The target was the ribosomal silencing factor RsfS from Eubacteriales.

Target sequence: MDSKTMAMAAAKALYDRKGEHVDVIHVADMTIIADYMVLASGNSPIQVRALCDDLQEKMAEQGVDCIRLEGYASGRWIVCDYGDLLVHIFHKEEREFYNLERLWSDGGNVERYEG

Starting minibinder sequence: GYRYEISLPDEGEILIYKIKENENGDEIFTGYWFIMEEGTFDLTLSVYEDDEDEPIAEFDITVEDAQPGDAVEVTRTSDNPDAVDVKIERNN

Modelled complex:
Amino acid sequence: MDSKTMAMAAAKALYDRKGEHVDVIHVADMTIIADYMVLASGNSPIQVRALCDDLQEKMAEQGVDCIRLEGYASGRWIVCDYGDLLVHIFHKEEREFYNLERLWSDGGNVERYEG
Amino acid sequence: GYRYEISLPDEGEILIYKIKENENGDEIFTGYWFIMEEGTFDLTLSVYEDDEDEPIAEFDITVEDAQPGDAVEVTRTSDNPDAVDVKIERNN
Repeated sequence: MDSKTMAMAAAKALYDRKGEHVDVIHVADMTIIADYMVLASGNSPIQVRALCDDLQEKMAEQGVDCIRLEGYASGRWIVCDYGDLLVHIFHKEEREFYNLERLWSDGGNVERYEG
Repeated sequence: GYRYEISLPDEGEILIYKIKENENGDEIFTGYWFIMEEGTFDLTLSVYEDDEDEPIAEFDITVEDAQPGDAVEVTRTSDNPDAVDVKIERNN
């Protein structure tokens, strides 16, 4: 599955599970770390972990397995590594505070996923 | 290829990294560490060959006057194996 298709599948999974502010960022021109990043927010550490669990299930149904996972236990900022896709699931407070998009947004490379 | 470890100061710290080969066949490690608490931090990047238990290189990195949301970018390339680039992106 190519990186854009993976990014859209991840965005759909997060959106369908009521993840908030689901953004897709094309970062291939800015960093070697990924081609795409997908960001989403949850309202509590429990919801953030549930979003991550459902994401992994939905991606696995499409034959895409998570390579590694960071930050799961705290539920404040989870990173799901799918190779050329990185998925960031934040507690809403962490999302607003760190404004991670500032590192890799150029004003034209971000799309809000709306279903 | 190489295997990398970073000693992070606290449990729950987020590290994002990738190892890729550039057009010249050089192996590039890039890692991002996102700081969650203000302070001065020491970390060590350790580099290993294969499944060896002893590192072939270690790099001590001091991040001074860090603020929550600052990102530390650490880069090492195989064509300059004894050096690391460290870049701090402040969260202003």

All structures and effects described here were predicted by computation and judged at the binding interface, rather than measured.

## Variant 1

Carrying Met36Lys and Asn91Val, the binder was predicted to bind the target about as before. Loop residue Met36 had grazed target Trp77 and Tyr98, whereas lysine rested against Tyr98. Valine, whose side chain cannot form hydrogen bonds, lost the one that Asn91 had made to target Arg102. Binder Phe34 also reached target Tyr98, while binder Leu15 lost a backbone hydrogen bond to target Arg68. Gains and losses may have offset each other, and the starting design remained the template.

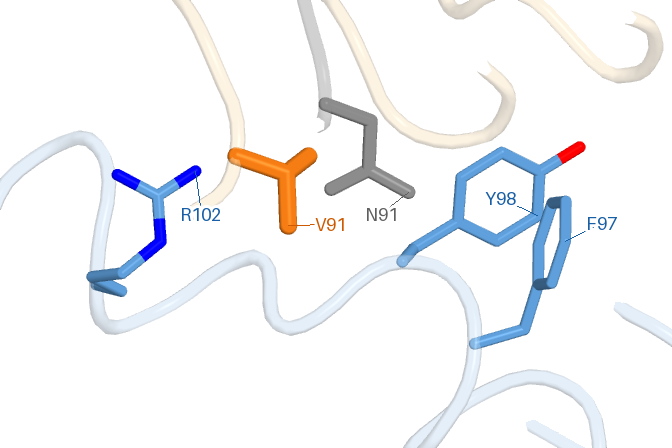
Asn91Val beside target Phe97, Tyr98 and Arg102, with the old side chain gray, the new one orange and target residues blue. Only one of the repeated predictions is pictured each time, with dashes for its possible hydrogen bonds; the text counts only contacts that most of the models share.

## Variant 2

The predicted verdict on Ile28Glu was improved binding. Both side chains lay against target Ile32 from the binder's third strand, so the contacts did not explain the gain. Glutamate may have kept that contact through its methylene groups while offering its charged tip to solvent. This variant became the template.

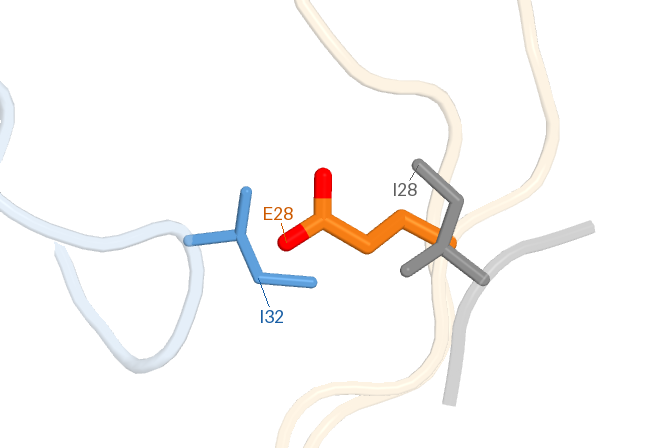
Ile28Glu beside target Ile32.

## Variant 3

When introduced into the template, Lys18Phe impaired predicted binding. Lys18, on the second strand, had lain along target Ile32 and Ile33 and hydrogen-bonded to the backbone of target Gly83. Phenylalanine met target Ile33 and Leu86 but could not supply that bond, and the binder shifted, losing contacts with target Thr31 and Ile32. The site appeared to suit a flexible chain with a polar end. The swap was discarded.

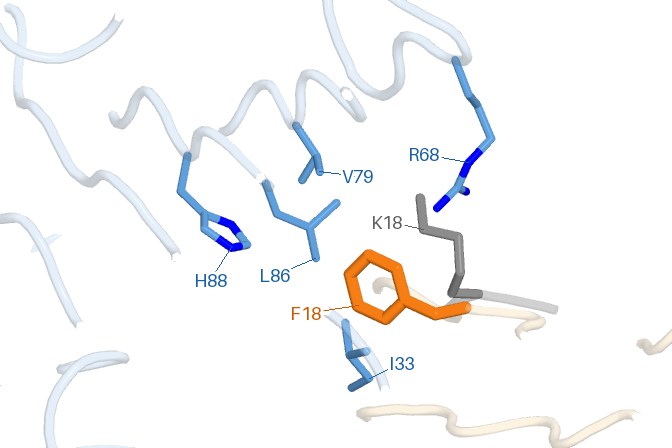
Lys18Phe near target Ile33, Arg68, Val79, Leu86 and His88, with the old binder superimposed on the new pose.

## Variant 4

With Ile16Leu, Asn24Asp and Val74Ile, binding was expected to increase relative to the template. On the second strand, leucine preserved the contacts of Ile16 with target Ile33 and Val79 and exchanged target Leu86 for His88. Binder Ile14 moved from target Glu70 to Val79, and binder Asn91 lost its hydrogen bond to target Arg102. Positions 24 and 74 made no lasting target contact. Leucine may have fitted this largely hydrophobic patch better, but its contribution was not isolated. All three swaps were carried forward.

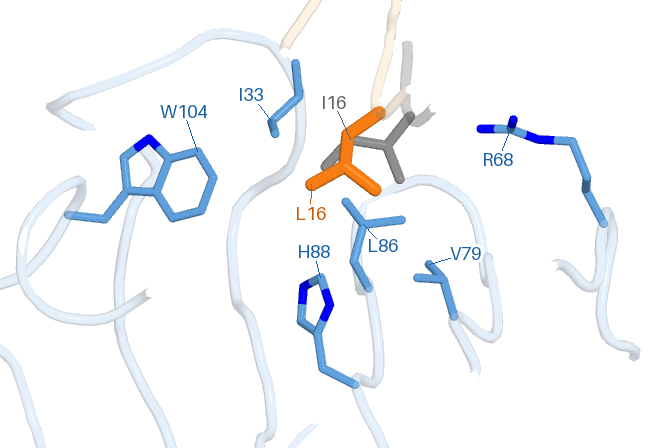
Ile16Leu among target Ile33, Arg68, Val79, Leu86, His88 and Trp104.

## Variant 5

Bearing Arg90Lys, the binder was predicted to engage the target much as before. Loop residue Arg90 had only brushed target Arg102, and the lysine formed a backbone hydrogen bond to it. Binder Lys20 gained a salt bridge to target Asp84 and binder Tyr32 a hydrogen bond to target Trp104, but binder Ile14 left target Val79. The extra polar contacts brought no clear net benefit, and the template was retained.

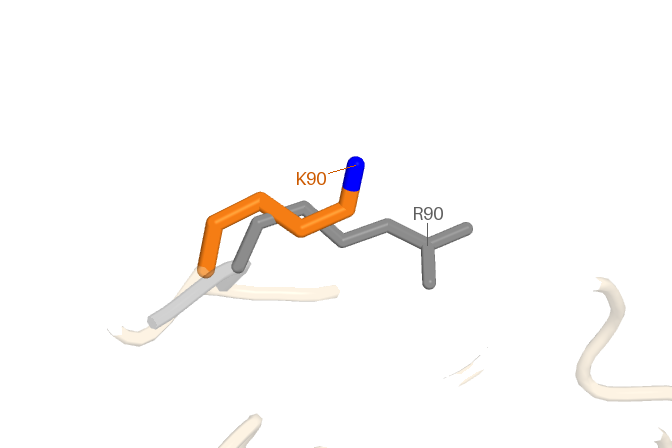
Arg90Lys, with no target residue near enough to be drawn.

## Variant 6

For Phe41Lys, the computed verdict was essentially steady binding. Neither side chain at this fourth-strand position made a persistent target contact, which probably explained why so large a chemical change was tolerated. Elsewhere, binder Tyr32 and Met36 settled against target Thr31 and Tyr98, respectively. The swap was not kept.

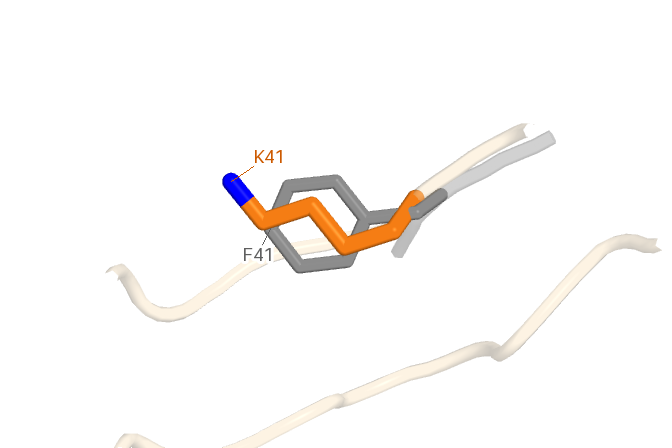
Phe41Lys, with no target residue within drawing range.

## Variant 7

Introduced together, Thr30Ile and Ser46Thr weakened predicted binding. On the third strand, isoleucine touched target Ile32 and Ile33 just as threonine had, while position 46 stayed clear of the target. However, binder Leu16 lost target Ile33 and binder Lys18 lost target Ile32. The bulkier residue may have displaced these neighbors, a cost that new polar contacts from binder Lys20 and Asn91 apparently did not repay. The template was unchanged.

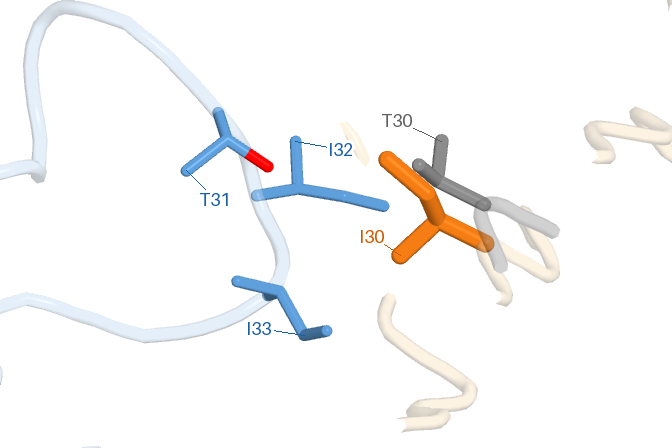
Thr30Ile beside target Thr31, Ile32 and Ile33.

## Variant 8

Once Met36Phe, Arg76Tyr and Asn91Glu were included, binding was expected to fall far below that of the template. Phenylalanine lay against target Phe97 and Tyr98, extending the marginal contact of methionine. Glutamate, however, lost both the hydrogen bond from Asn91 to the backbone of target Phe97 and its contact with target Arg102. Position 76 remained outside the interface. Binder Ile14, Lys18 and Thr30 each lost a hydrophobic partner, although Leu16 gained target Trp77 and Trp104. No single swap could be blamed, and none was kept.

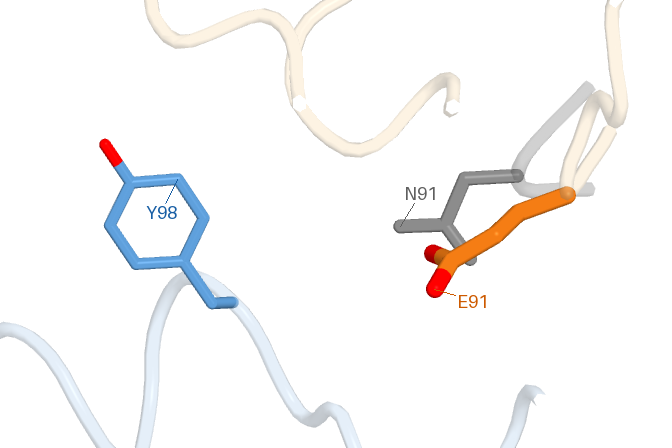
Asn91Glu near target Tyr98, with the old binder overlaid on the new pose.

## Variant 9

With Glu28Tyr and Asp70Gln, the binder was predicted to bind far less readily. Tyrosine kept the contact of Glu28 with target Ile32, while glutamine lost the faint contact of sixth-strand Asp70 with target Arg102. Nearby, binder Gly69 lost its backbone hydrogen bond to that arginine, and binder Ala71 left target Leu103. Removing two negative charges, one near an arginine, may have been unfavorable, but the swaps were not separated. Both were dropped.

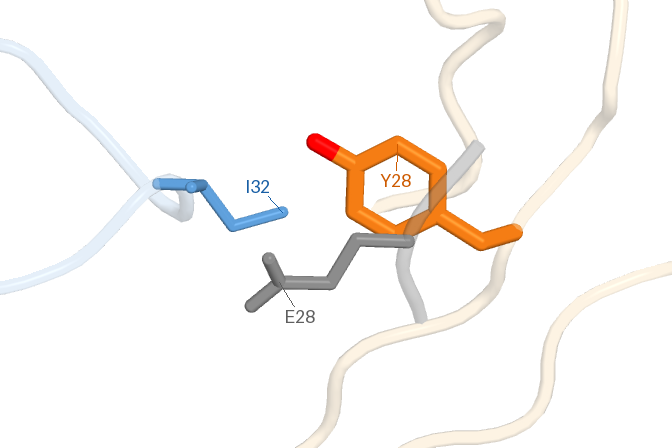
Glu28Tyr beside target Ile32.

## Variant 10

The modelled verdict on Leu16Trp, Ile35Trp and Asn91Asp was worsened binding. Trp16 spread beyond target Ile33 and Val79 to Arg68, Glu70, Asp81 and Leu86, and hydrogen-bonded to Asp81. Trp35, like the isoleucine before it, only skimmed the target. Asp91 traded the bond to the backbone of target Phe97 for a salt bridge with target Arg102. Meanwhile, binder Tyr17, Lys18 and Thr30 each lost a contact, suggesting that the large ring at position 16 crowded its neighbors. The template stood.

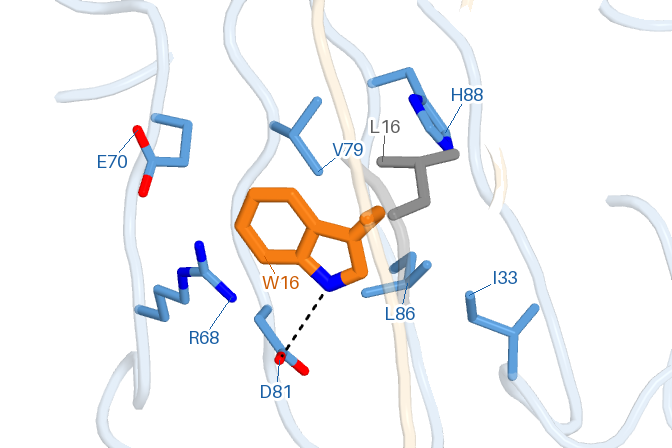
Leu16Trp among target Ile33, Arg68, Glu70, Val79, Asp81, Leu86 and His88.

## Variant 11

In combination, Phe34Arg, Ile35Val and Gly69Pro severely impaired predicted binding. No reliable bound structure emerged, so the new contacts were unknown. In the template, Phe34 on the third strand sat among target Trp77, Tyr98, Leu100 and Leu103, a nonpolar setting ill suited to arginine. Gly69 had made a backbone hydrogen bond to target Arg102, which proline, rigid and lacking an amide hydrogen, might have disrupted. Ile35 had been peripheral. Either of the two drastic swaps could have been responsible, and the variant was rejected.

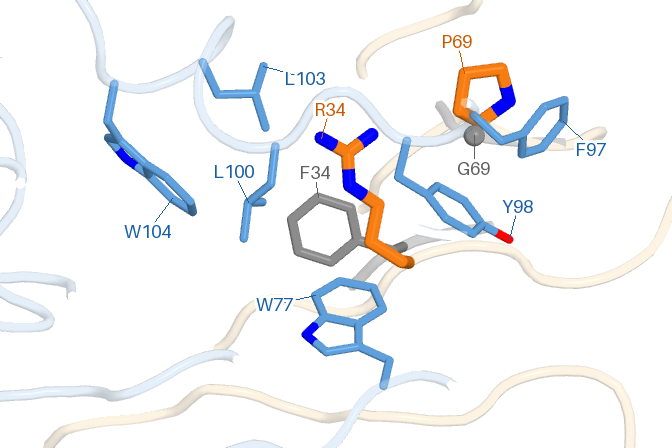
Phe34Arg and Gly69Pro, shown with target Trp77, Phe97, Tyr98, Leu100, Leu103 and Trp104.

## Variant 12

With Leu16Arg alone, binding was expected to drop sharply relative to the template. Arginine kept target Ile33, formed a salt bridge with target Asp81 and hydrogen-bonded to the backbone of target Gly83. It also abandoned target Val79 and His88 and brought a positive charge close to target Arg68. Lost hydrophobic contact and charge repulsion probably outweighed the new polar bonds. Leucine was retained.

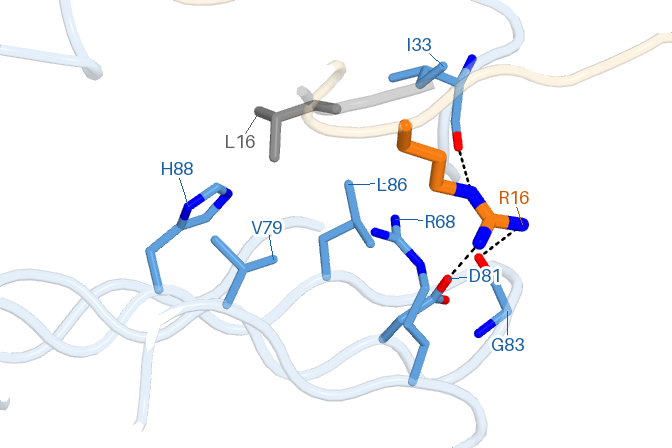
Leu16Arg among target Ile33, Arg68, Val79, Asp81, Gly83, Leu86 and His88.

## Variant 13

Carrying only Ser46Thr, the binder was predicted to bind about as well as the template. Neither residue at this fourth-strand position engaged the target. Binder Tyr32 gained contact with target Thr31, and binder Ile14 lost target Val79. This neutrality pointed to Thr30Ile as the likely cause of the decline in variant 7. The template was left as it was.

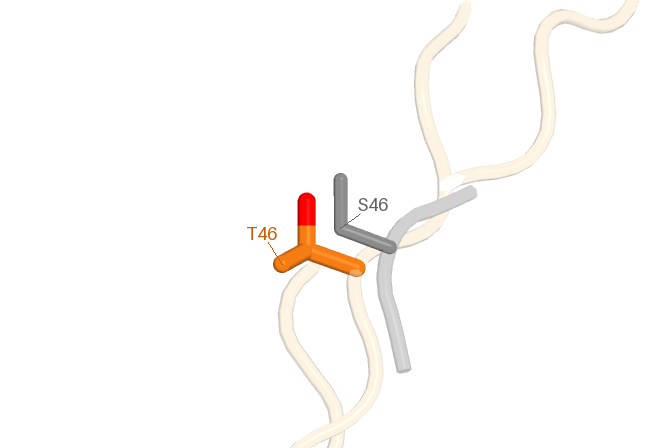
Ser46Thr, with no target residue close enough to appear.

## Variant 14

For Leu16Ala with Ile35Val, the predicted verdict was much weaker binding. Alanine scarcely reached target Ile33 and lost target Val79 and His88, while valine gave up only a glancing contact with target Tyr98. Binder Lys18, Thr30 and Tyr32 also lost contacts along the target loop from Thr31 to Ile33. An underfilled hydrophobic site at position 16 was the likelier explanation, although the swap was not tested alone. Neither was kept.

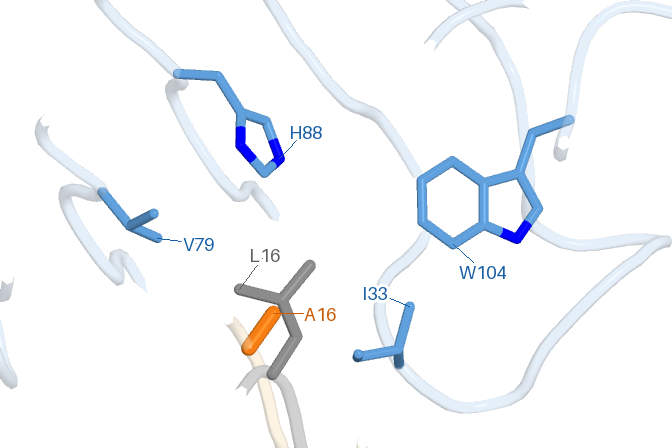
Leu16Ala among target Ile33, Val79, His88 and Trp104.

## Variant 15

When added to the template, Gly1Lys and Glu89Lys impaired predicted binding. The N-terminal position had no stable target contact either way. On the seventh strand, Lys89 lay against target Leu103 as glutamate had, but binder Gly69, Ala71 and Asn91 lost their links to target Arg102, Leu103 and Phe97, respectively. Charge reversal near target Arg102 may have loosened this edge of the interface. Both swaps were discarded.

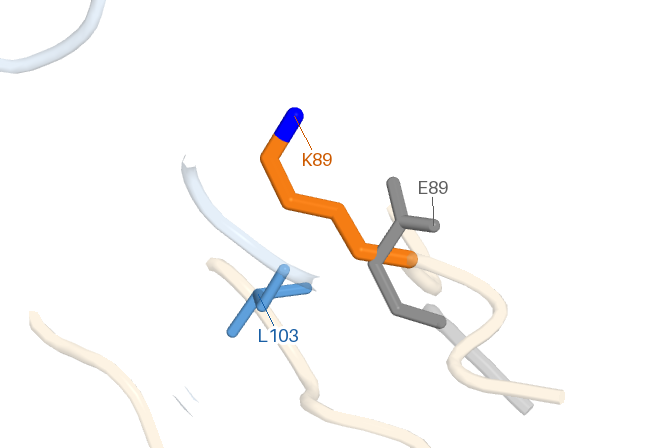
Glu89Lys beside target Leu103.

## Variant 16

With Tyr17Asn, binding was expected to stay roughly level with the template. The second-strand tyrosine had leaned on target Arg68, whereas asparagine merely grazed target Ile33. Binder Glu89 gained a backbone hydrogen bond to target Arg102, and binder Ile14 lost target Val79. The aromatic contact therefore appeared dispensable. The swap was not adopted.

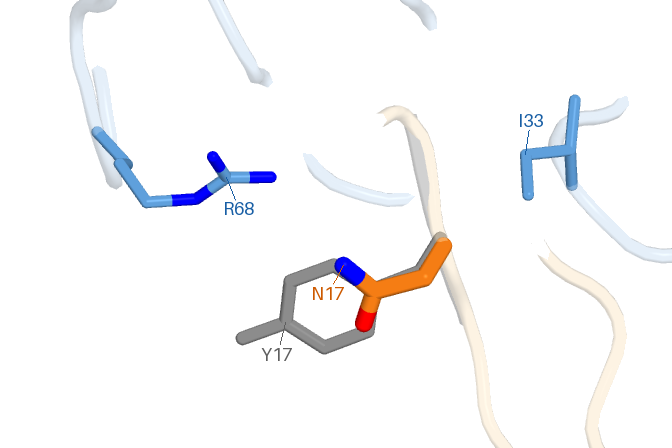
Tyr17Asn near target Ile33 and Arg68.

## Variant 17

Bearing Met36His and Ser46Thr, the binder was predicted to bind the target more readily. Where methionine had hardly reached target Tyr98, histidine both rested against it and hydrogen-bonded to it. Binder Leu16 also gained target Trp77. Thr46 remained away from the target and had been neutral alone, so histidine probably accounted for the gain. Lysine and phenylalanine had also touched Tyr98, in variants that did not improve, but neither had formed the hydrogen bond. Both swaps were carried forward.

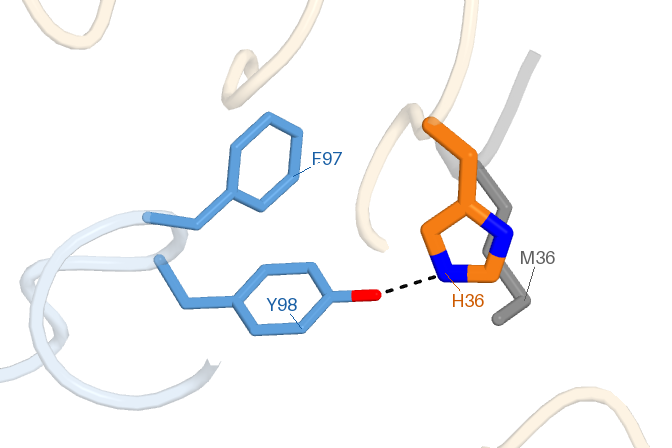
Met36His beside target Phe97 and Tyr98.

## Final design

Variant 17 was the best design overall, combining Ile16Leu, Asn24Asp, Ile28Glu, Met36His, Ser46Thr and Val74Ile. Its predicted binding was far better than that of the starting design, and its interface was modelled with confidence.

Final sequence: GYRYEISLPDEGEILLYKIKENEDGDEEFTGYWFIHEEGTFDLTLTVYEDDEDEPIAEFDITVEDAQPGDAVEITRTSDNPDAVDVKIERNN

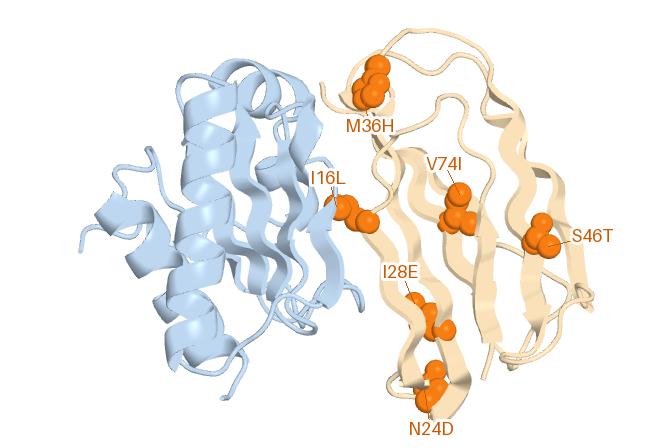
The whole final complex, with the target pale blue, the binder pale orange and side chains differing from the start shown as orange spheres.

## Interface preferences

The predictions favored a hydrophobic center on the binder's second and third strands. Leu16, supported by Ile14, covered target Ile33, Trp77, Val79 and His88. A medium-sized aliphatic residue suited position 16, as variants with alanine, tryptophan or arginine all fared worse. Phe34 lay among target Trp77, Tyr98, Leu100 and Leu103 and appeared worth preserving, although it was never swapped alone.

Around this center, the predictions favored side chains combining nonpolar contact with a polar group. Binder Lys18, Lys20, Glu28, Thr30 and Tyr32 lined the target loop from Thr31 to Ile33, with Lys18 also bonding to the backbone of target Gly83, while His36 bonded to target Tyr98. Near target Phe97, Arg102 and Leu103, the better designs kept binder Gly69, Asp70, Glu89 and Asn91, though evidence for each came from combined swaps. Positions 17, 41, 46 and 90 tolerated the replacements tried.

The predictions disfavored positive charge at position 16 and, less certainly, at 34 and 89, along with larger hydrophobic residues at 18 and probably at 28 and 30. Added salt bridges did not rescue variants that had lost hydrophobic contacts around target Ile32 and Ile33.